# Designing a minibinder for SarZ

The target is the HTH-type transcriptional regulator SarZ, from Bacilli.

Target sequence: MVKPITLNEQLCFAIYKAQKQYNHFYSQALAPFKLTYPQYITLLSLYEHGTMSVKQVGQTLELDSGTLTPLMKRLEKDGWISRKRSTEDERRVDVSLTQKALDARDQILNMLDLAWS

Starting binder: RRVRLRVGNFIVALQQMSDGTLLVAIFDAETMELLGAQIVPAEVARDAESFSEEELEELAELIADFYERRGRAPEPPEMEELIREVLRRRRRRQ

Predicted complex (target, then binder):
């Protein structure tokens, strides 16, 4: 007797297909800005909330430190964010958008809207 | 302003931004897969600010033709040449 496909097997395949489509979409839509998807959602969080601590970014995006630290370094190197140690709490590092990021905000958001339509 | 046009196997979407930037997205018309995107800076896109809807559709057709030949979206210098071609067509109609 052939065992029927379980709900979990069907769900795993649907997730796989959705992830492929999502990865391709963001790769194409973000290419003009040379941004990856994790970089994009980091910028999006900063556009929405303003200056945030590195810890707050990690909590908001549900990213662990192993992912977050290299992500922050690359965004800073490429001129999208600035990181500064707090004068009030030397253990806190604050993340702010640069002028490059502020100037690009509407272009990025409108490209994603255009591509999603 | 936004224009969306089917040209053969492609759908081309254009959006003119208030800052003068032109956004370009190209899709596979059958699958709706995003095939390419481009941002055209205001310095290059300036002449397109005055384009009629018909002229934007002409530009979309030229972009689709470029994609069919080259397998990628036009970069800003190539977009500049396509915009100039729309202007040349405008002049021939006068």
């Amino acid at each position: 007797m052939v065992k029927p496909i379980t709900l979990n097997e069907q769900l795993c395949f649907a997730i796989y297909k959705a992830q492929k489509q999502y990865n391709h979409f963001y790769s194409q839509a973000l290419a003009p800005f040379k941004l990856t998807y994790p970089q994009y959602i980091t910028l999006l969080s900063l556009y929405e909330h303003g200056t945030m601590s590195v810890k707050q970014v990690g909590q908001t995006l549900e990213l662990d430190s192993g992912t977050l630290t290299p992500l922050m370094k690359r965004l800073e190197k490429d001129g999208w964010i600035s990181r500064k140690r707090s004068t009030e709490d030397e253990r806190r590092v604050d993340v702010s958008l640069t002028q490059k990021a502020l100037d690009a905000r509407d272009q990025i958001l409108n490209m994603l809207d255009l591509a999603w339509s | 302003r936004r224009v969306r046009l089917r040209v053969g196997n492609f759908i081309v979407a254009l959006q003119q931004m208030s800052d003068g930037t032109l956004l370009v997205a190209i899709f596979d018309a059958e699958t709706m897969e995003l095939l390419g995107a481009q941002i055209v800076p205001a310095e290059v896109a300036r002449d397109a600010e005055s384009f009629s809807e018909e002229e934007l559709e002409e530009l979309a057709e030229l972009i689709a033709d470029f994609y069919e030949r080259r397998g990628r979206a036009p970069e800003p210098p190539e977009m500049e040449e396509l915009i100039r071609e729309v202007l040349r067509r405008r002049r021939r109609r006068q």

All structures and binding changes here are computer predictions, not laboratory measurements.

## The strands facing target L114 and N110

Binder A13, on strand 2, rests against target L114, while V24, on strand 3, grazes target M111 and L114. Could you say whether A13F+V24F is predicted to favor binding?

Result: No, it is strongly unfavorable, and the complex cannot be modelled reliably. Two added rings may crowd the interface or the binder's fold. The starting binder remains the best design so far, the basis and comparison for each variant until replaced.

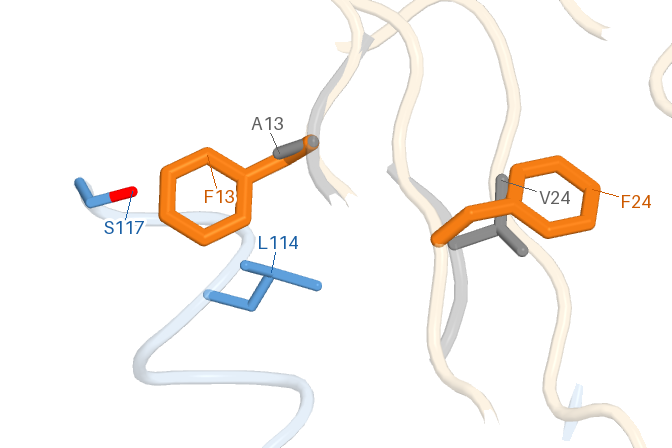
A13F+V24F laid onto the earlier pose near target L114 and S117, with old side chains gray, new ones orange and target residues blue. Dashes in these pictures mark polar contacts in a single prediction; the discussion ignores those that don't recur across predictions.

On strand 1, binder R2 forms a salt bridge with target D113 and touches L114, while R4 hydrogen-bonds to the backbone of target S117. Is predicted binding better after R2Q+R4K, or not?

Result: Not better; about unchanged. Q2 still touches target L114, and K4 bonds to target S117. The lost salt bridge seems dispensable.

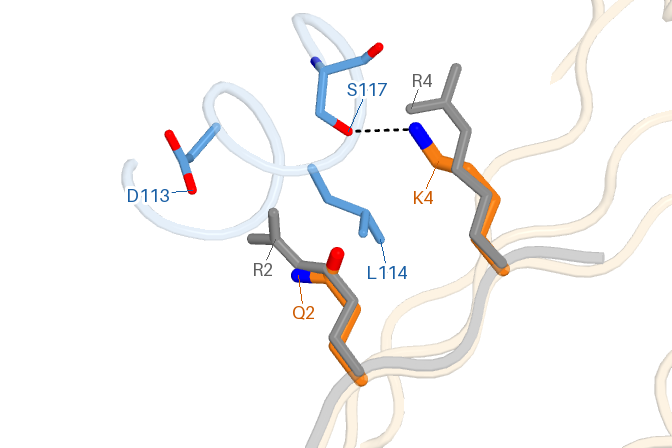
R2Q+R4K beside target D113, L114 and S117.

Binder M17, on strand 2, lies against target D106 and N110, and loop residue D19 hydrogen-bonds to target Q107. Up, down or flat: predicted binding after M17Q+D19Q?

Result: Down. Q17 bonds to target N110, but binder Q15 stops doing so, and Q19 merely touches target Q107. The new bond probably cannot repay those losses.

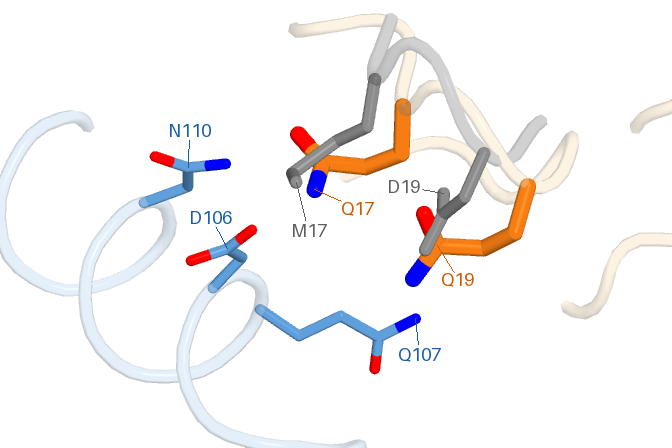
M17Q+D19Q beside target D106, Q107 and N110.

Binder A13 touches target L114, and loop residue E33 hydrogen-bonds to target H24. Suppose A13K+E33K were introduced. What would happen to predicted binding?

Result: It would likely improve, and this becomes the best design so far. K13 keeps the contact and bonds to the backbone of target L114 and S117, while binder R4 loses its S117 bond. K33 touches target H24 without bonding. Lysine's amine plausibly suits the exposed carbonyls where the target helix ends, though neither mutation is tested alone.

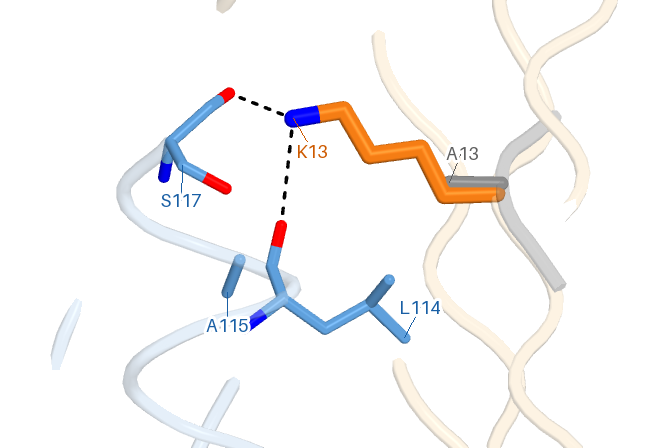
A13K beside target L114, A115 and S117.

Binder K13 bonds to the backbone of target L114 and S117, and A25, on strand 3, rests on target L114. What happens to predicted binding if we go with K13R+A25K?

Result: It gets much weaker, with no dependable model of the complex. One possibility is that K25 forces a charge against a nonpolar surface.

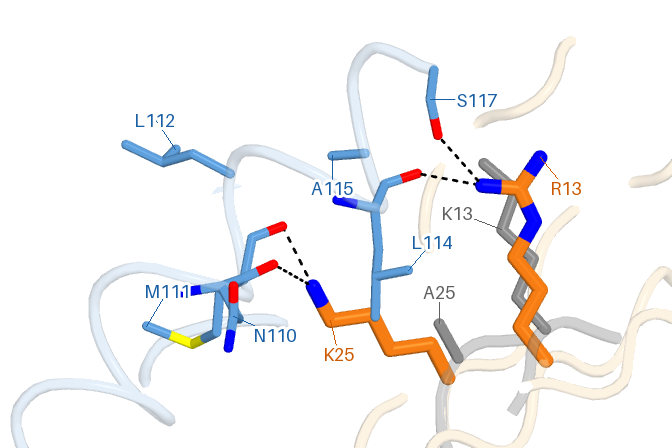
K13R+A25K near target N110, M111, L114 and S117.

## The loop near target F25 and the neighboring strands

Binder L34, in a loop, nestles against target F25, Q28 and A29, and its backbone bonds to target H24. Binder L14, on strand 2, grazes target L114. Is L14I+L34D a favorable change for predicted binding?

Result: No, it is strongly unfavorable, and the binder's placement becomes uncertain. Aspartate is short and charged, so it probably substitutes poorly for leucine against a largely nonpolar patch.

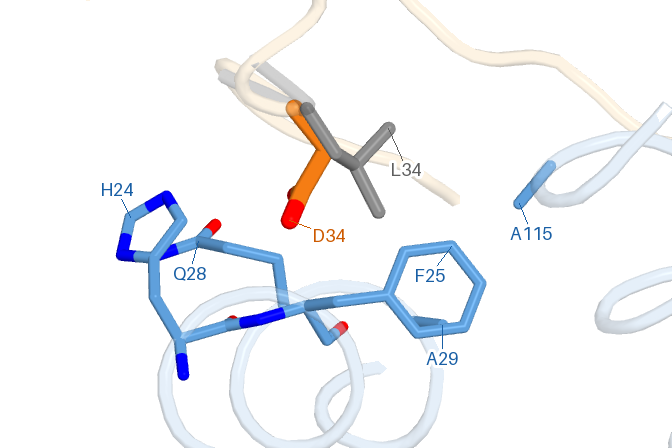
L34D laid onto the earlier pose near target H24, F25, Q28 and A29.

Binder L14 and L34 still make those contacts. Is predicted binding better after L14R+L34I, or not?

Result: It is about the same. I34 reproduces leucine's contacts and R14 stays peripheral, although binder D19 loses its bond to target Q107. Another branched hydrophobic side chain apparently serves at 34.

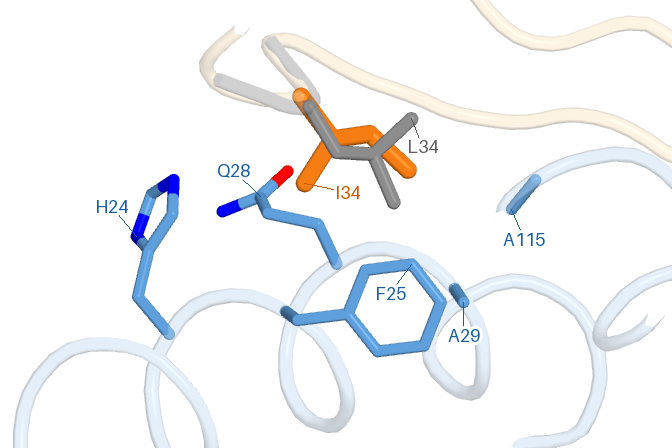
L34I beside target H24, F25, Q28 and A29.

Binder K13 bonds to target L114 and S117, and L23, on strand 3, lies against target N110 and M111. Up, down or flat: predicted binding after K13Q+L23M?

Result: Down. M23 adds contact with target Q107, but Q13 bonds only to target L114, and binder Q15 loses its bond to target N110. Giving up the charge and reach at 13 may contribute.

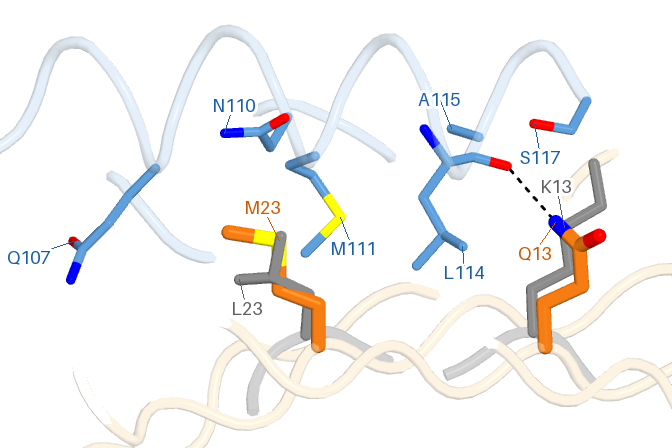
K13Q+L23M beside target Q107, N110, M111, L114 and S117.

On strand 4, binder A37 sits against target P32 and M111, which binder Q38 only brushes. Suppose A37E+Q38I were introduced. How would predicted binding respond?

Result: It would probably weaken greatly. E37 touches the same residues and I38 remains marginal, but binder K13 and D19 lose their bonds to target L114 and Q107, respectively. A larger side chain at 37 may nudge the sheet out of position.

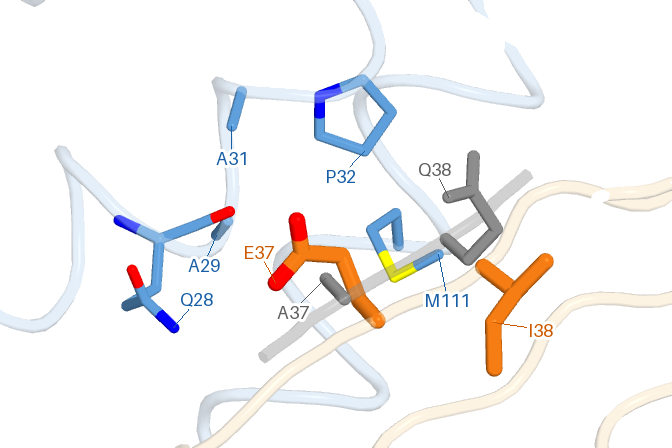
A37E+Q38I near target A29, P32 and M111.

Binder M17 spans target D106, Q107 and N110, while L34 covers target F25, Q28 and A29. What happens to predicted binding with M17A+L34P?

Result: It falls sharply, and no reliable arrangement emerges. Both side chains shrink, and proline restricts the loop and has no backbone NH to donate, so either mutation could be responsible.

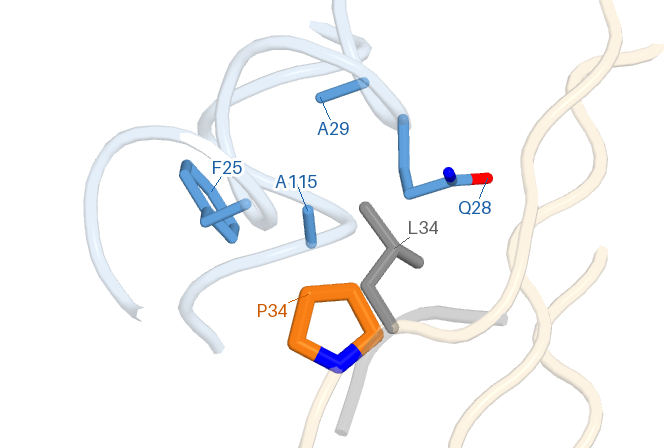
L34P near target F25, Q28, A29 and A115.

## The target's C-terminal helix and the surface beside it

Binder Q15, on strand 2, hydrogen-bonds to target N110 and touches L114. Binder F27, on strand 3, leans on target A115. Would you expect Q15K+F27K to favor binding?

Result: Yes, it is predicted to be favorable and becomes the best design so far. K15 keeps glutamine's contacts, K27 bonds to the backbone of target A115, W116 and S117, and binder K13 gains a further bond to S117. An amine likely complements these backbone oxygens as a phenyl ring cannot, though K15 may share the credit.

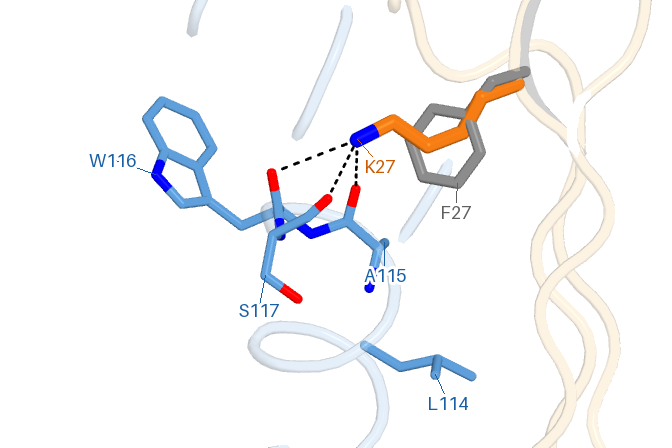
F27K beside target L114, A115, W116 and S117.

Binder L34 touches target F25, Q28, A29 and A115, while Q38 skims target P32 and M111. Is predicted binding better after L34A+Q38R, or not?

Result: It is worse. A34 keeps the backbone bond to target H24 but otherwise reaches only Q28, and R38 stays peripheral. Binder K13, T21 and K27 also lose bonds. Alanine seems too small to cover the patch.

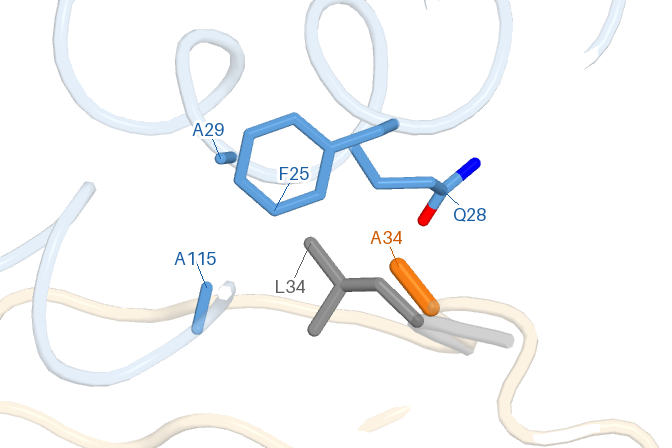
L34A near target F25, Q28, A29 and A115.

Binder K27 bonds to the backbone of target A115, W116 and S117, and L34 fills the patch by target F25. Up, down or flat: predicted binding after K27Q+L34N?

Result: Far down. Q27 makes no lasting contact, and N34 loses target A29 and A115. Glutamine probably lacks the reach and charge for the helix end, while asparagine offers little hydrophobic surface.

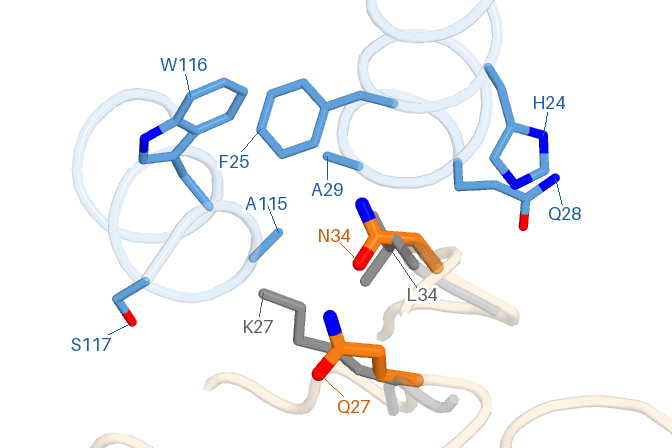
K27Q+L34N near target F25, Q28, A115, W116 and S117.

Binder K15 bonds to target N110, and A37 sits against target P32 and M111. Suppose K15A+A37I were introduced. What would the prediction be?

Result: Binding would probably weaken greatly. A15 cannot make that bond. I37 adds contact with target A29, yet binder D19 and I39 both let go of target Q107. Even nonpolar bulk at 37 may displace the sheet.

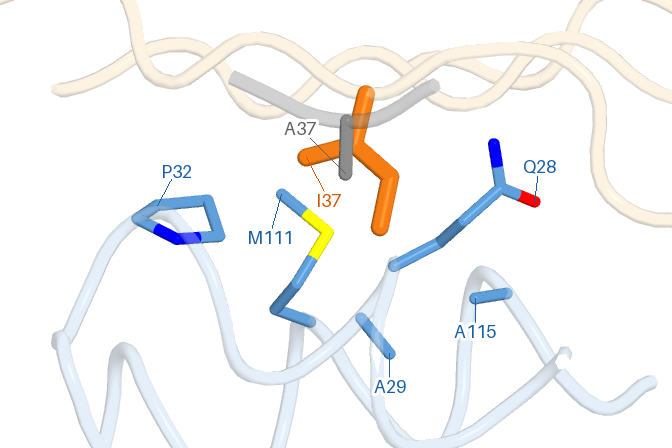
A37I beside target A29, P32 and M111.

## Along the helix from target Q107 to L114

Binder K13 bonds to target L114 and S117, and A25 touches target L114 and A115. What happens to predicted binding with K13R+A25I?

Result: Nothing really; it is roughly unchanged. R13 preserves lysine's bonds and I25 adds target M111, while binder T21 and K27 lose bonds to target Q107 and W116, respectively. Since arginine is tolerated here, A25K is the likelier cause of the predicted drop with K13R+A25K.

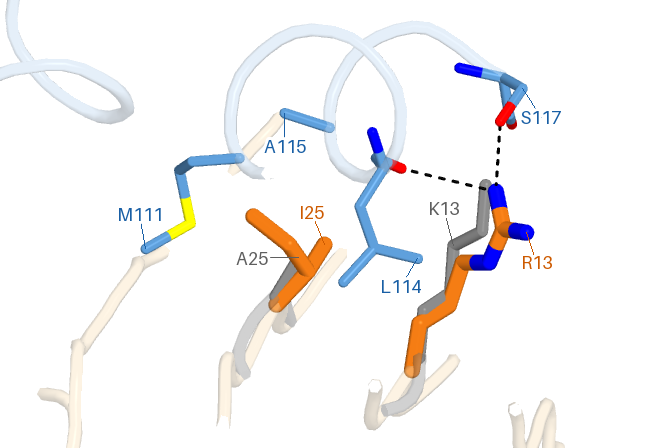
K13R+A25I beside target M111, L114, A115 and S117.

Binder M17 lies along target D106, Q107 and N110, and Q38 brushes target P32 and M111. Is M17L+Q38M predicted to be favorable?

Result: It is neutral. L17 keeps target Q107 and N110 but not D106, and M38 hardly engages. Leucine seems to supply enough nonpolar surface at 17.

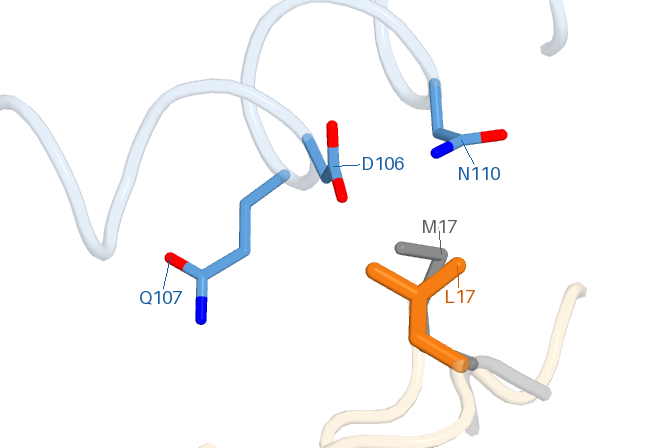
M17L near target D106, Q107 and N110.

Binder K15 contacts target N110 and L114, and A37 contacts target P32 and M111. Is predicted binding better after K15R+A37P, or not?

Result: It is much worse. R15 keeps its contacts and takes over binder R2's salt bridge to target D113. P37 adds target Q28, but binder T21 and I39 lose target Q107. Proline, which tends to distort strands, is the stronger suspect.

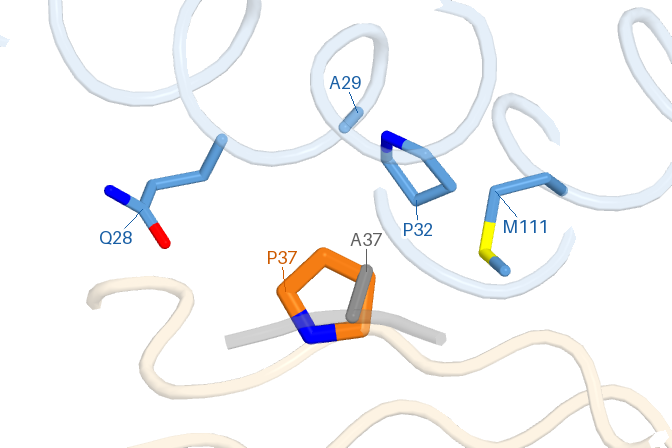
A37P beside target Q28, P32 and M111.

Binder K15 hydrogen-bonds to target N110, and T21, on strand 3, to target Q107. Up, down or flat: predicted binding after K15T+T21L?

Result: Down. T15 touches only target L114, and L21 meets target Q107 without bonding. Threonine is probably too short to reach N110, and leucine has no polar group to offer.

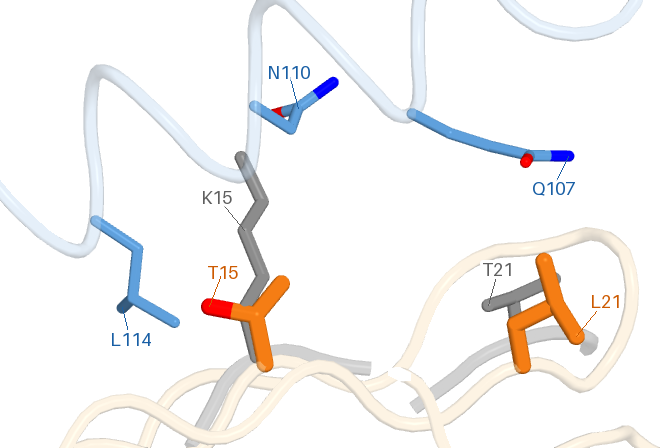
K15T+T21L near target Q107, N110 and L114.

## What SarZ wants from a binder

The best design overall carries A13K+Q15K+F27K+E33K. Its interface is modelled with confidence, and its predicted binding is far better than the starting binder's.

Final binder: RRVRLRVGNFIVKLKQMSDGTLLVAIKDAETMKLLGAQIVPAEVARDAESFSEEELEELAELIADFYERRGRAPEPPEMEELIREVLRRRRRRQ

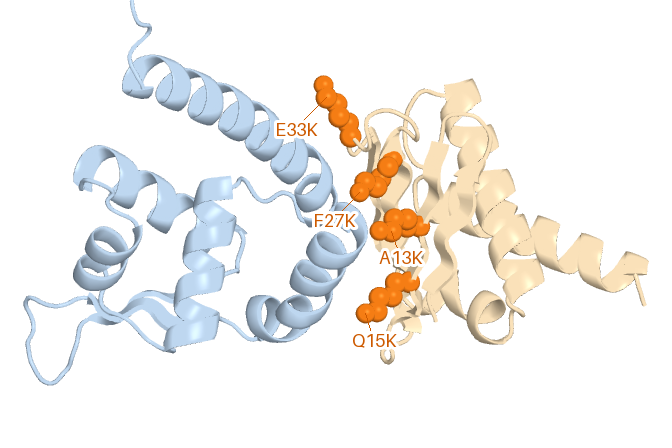
The final complex, with the target pale blue, the binder pale orange and side chains changed from the start as orange spheres.

The predictions favor long, positive side chains facing the backbone of target L114 to S117, where the modelled chain ends: lysine or arginine at binder 13, and lysine at 27. They also favor a long hydrogen-bond donor at binder 15 for target N110, and polar groups at 19 and 21 for target Q107.

For close packing, they favor leucine or isoleucine at binder 34 against target F25, Q28 and A29, methionine or leucine at 17, and a nonpolar residue at 25. Alanine is preferred at binder 37, beside target P32 and M111, with binder L23 and I39 completing the contact surface. Binder positions 2, 4, 14 and 38 appear more forgiving.

The predictions argue against small, polar or proline replacements at binder 34, anything larger at 37, lysine at 25, short side chains at 15, and phenylalanines at 13 and 24 together. Because every variant pairs its mutations, these preferences for single positions remain inferences.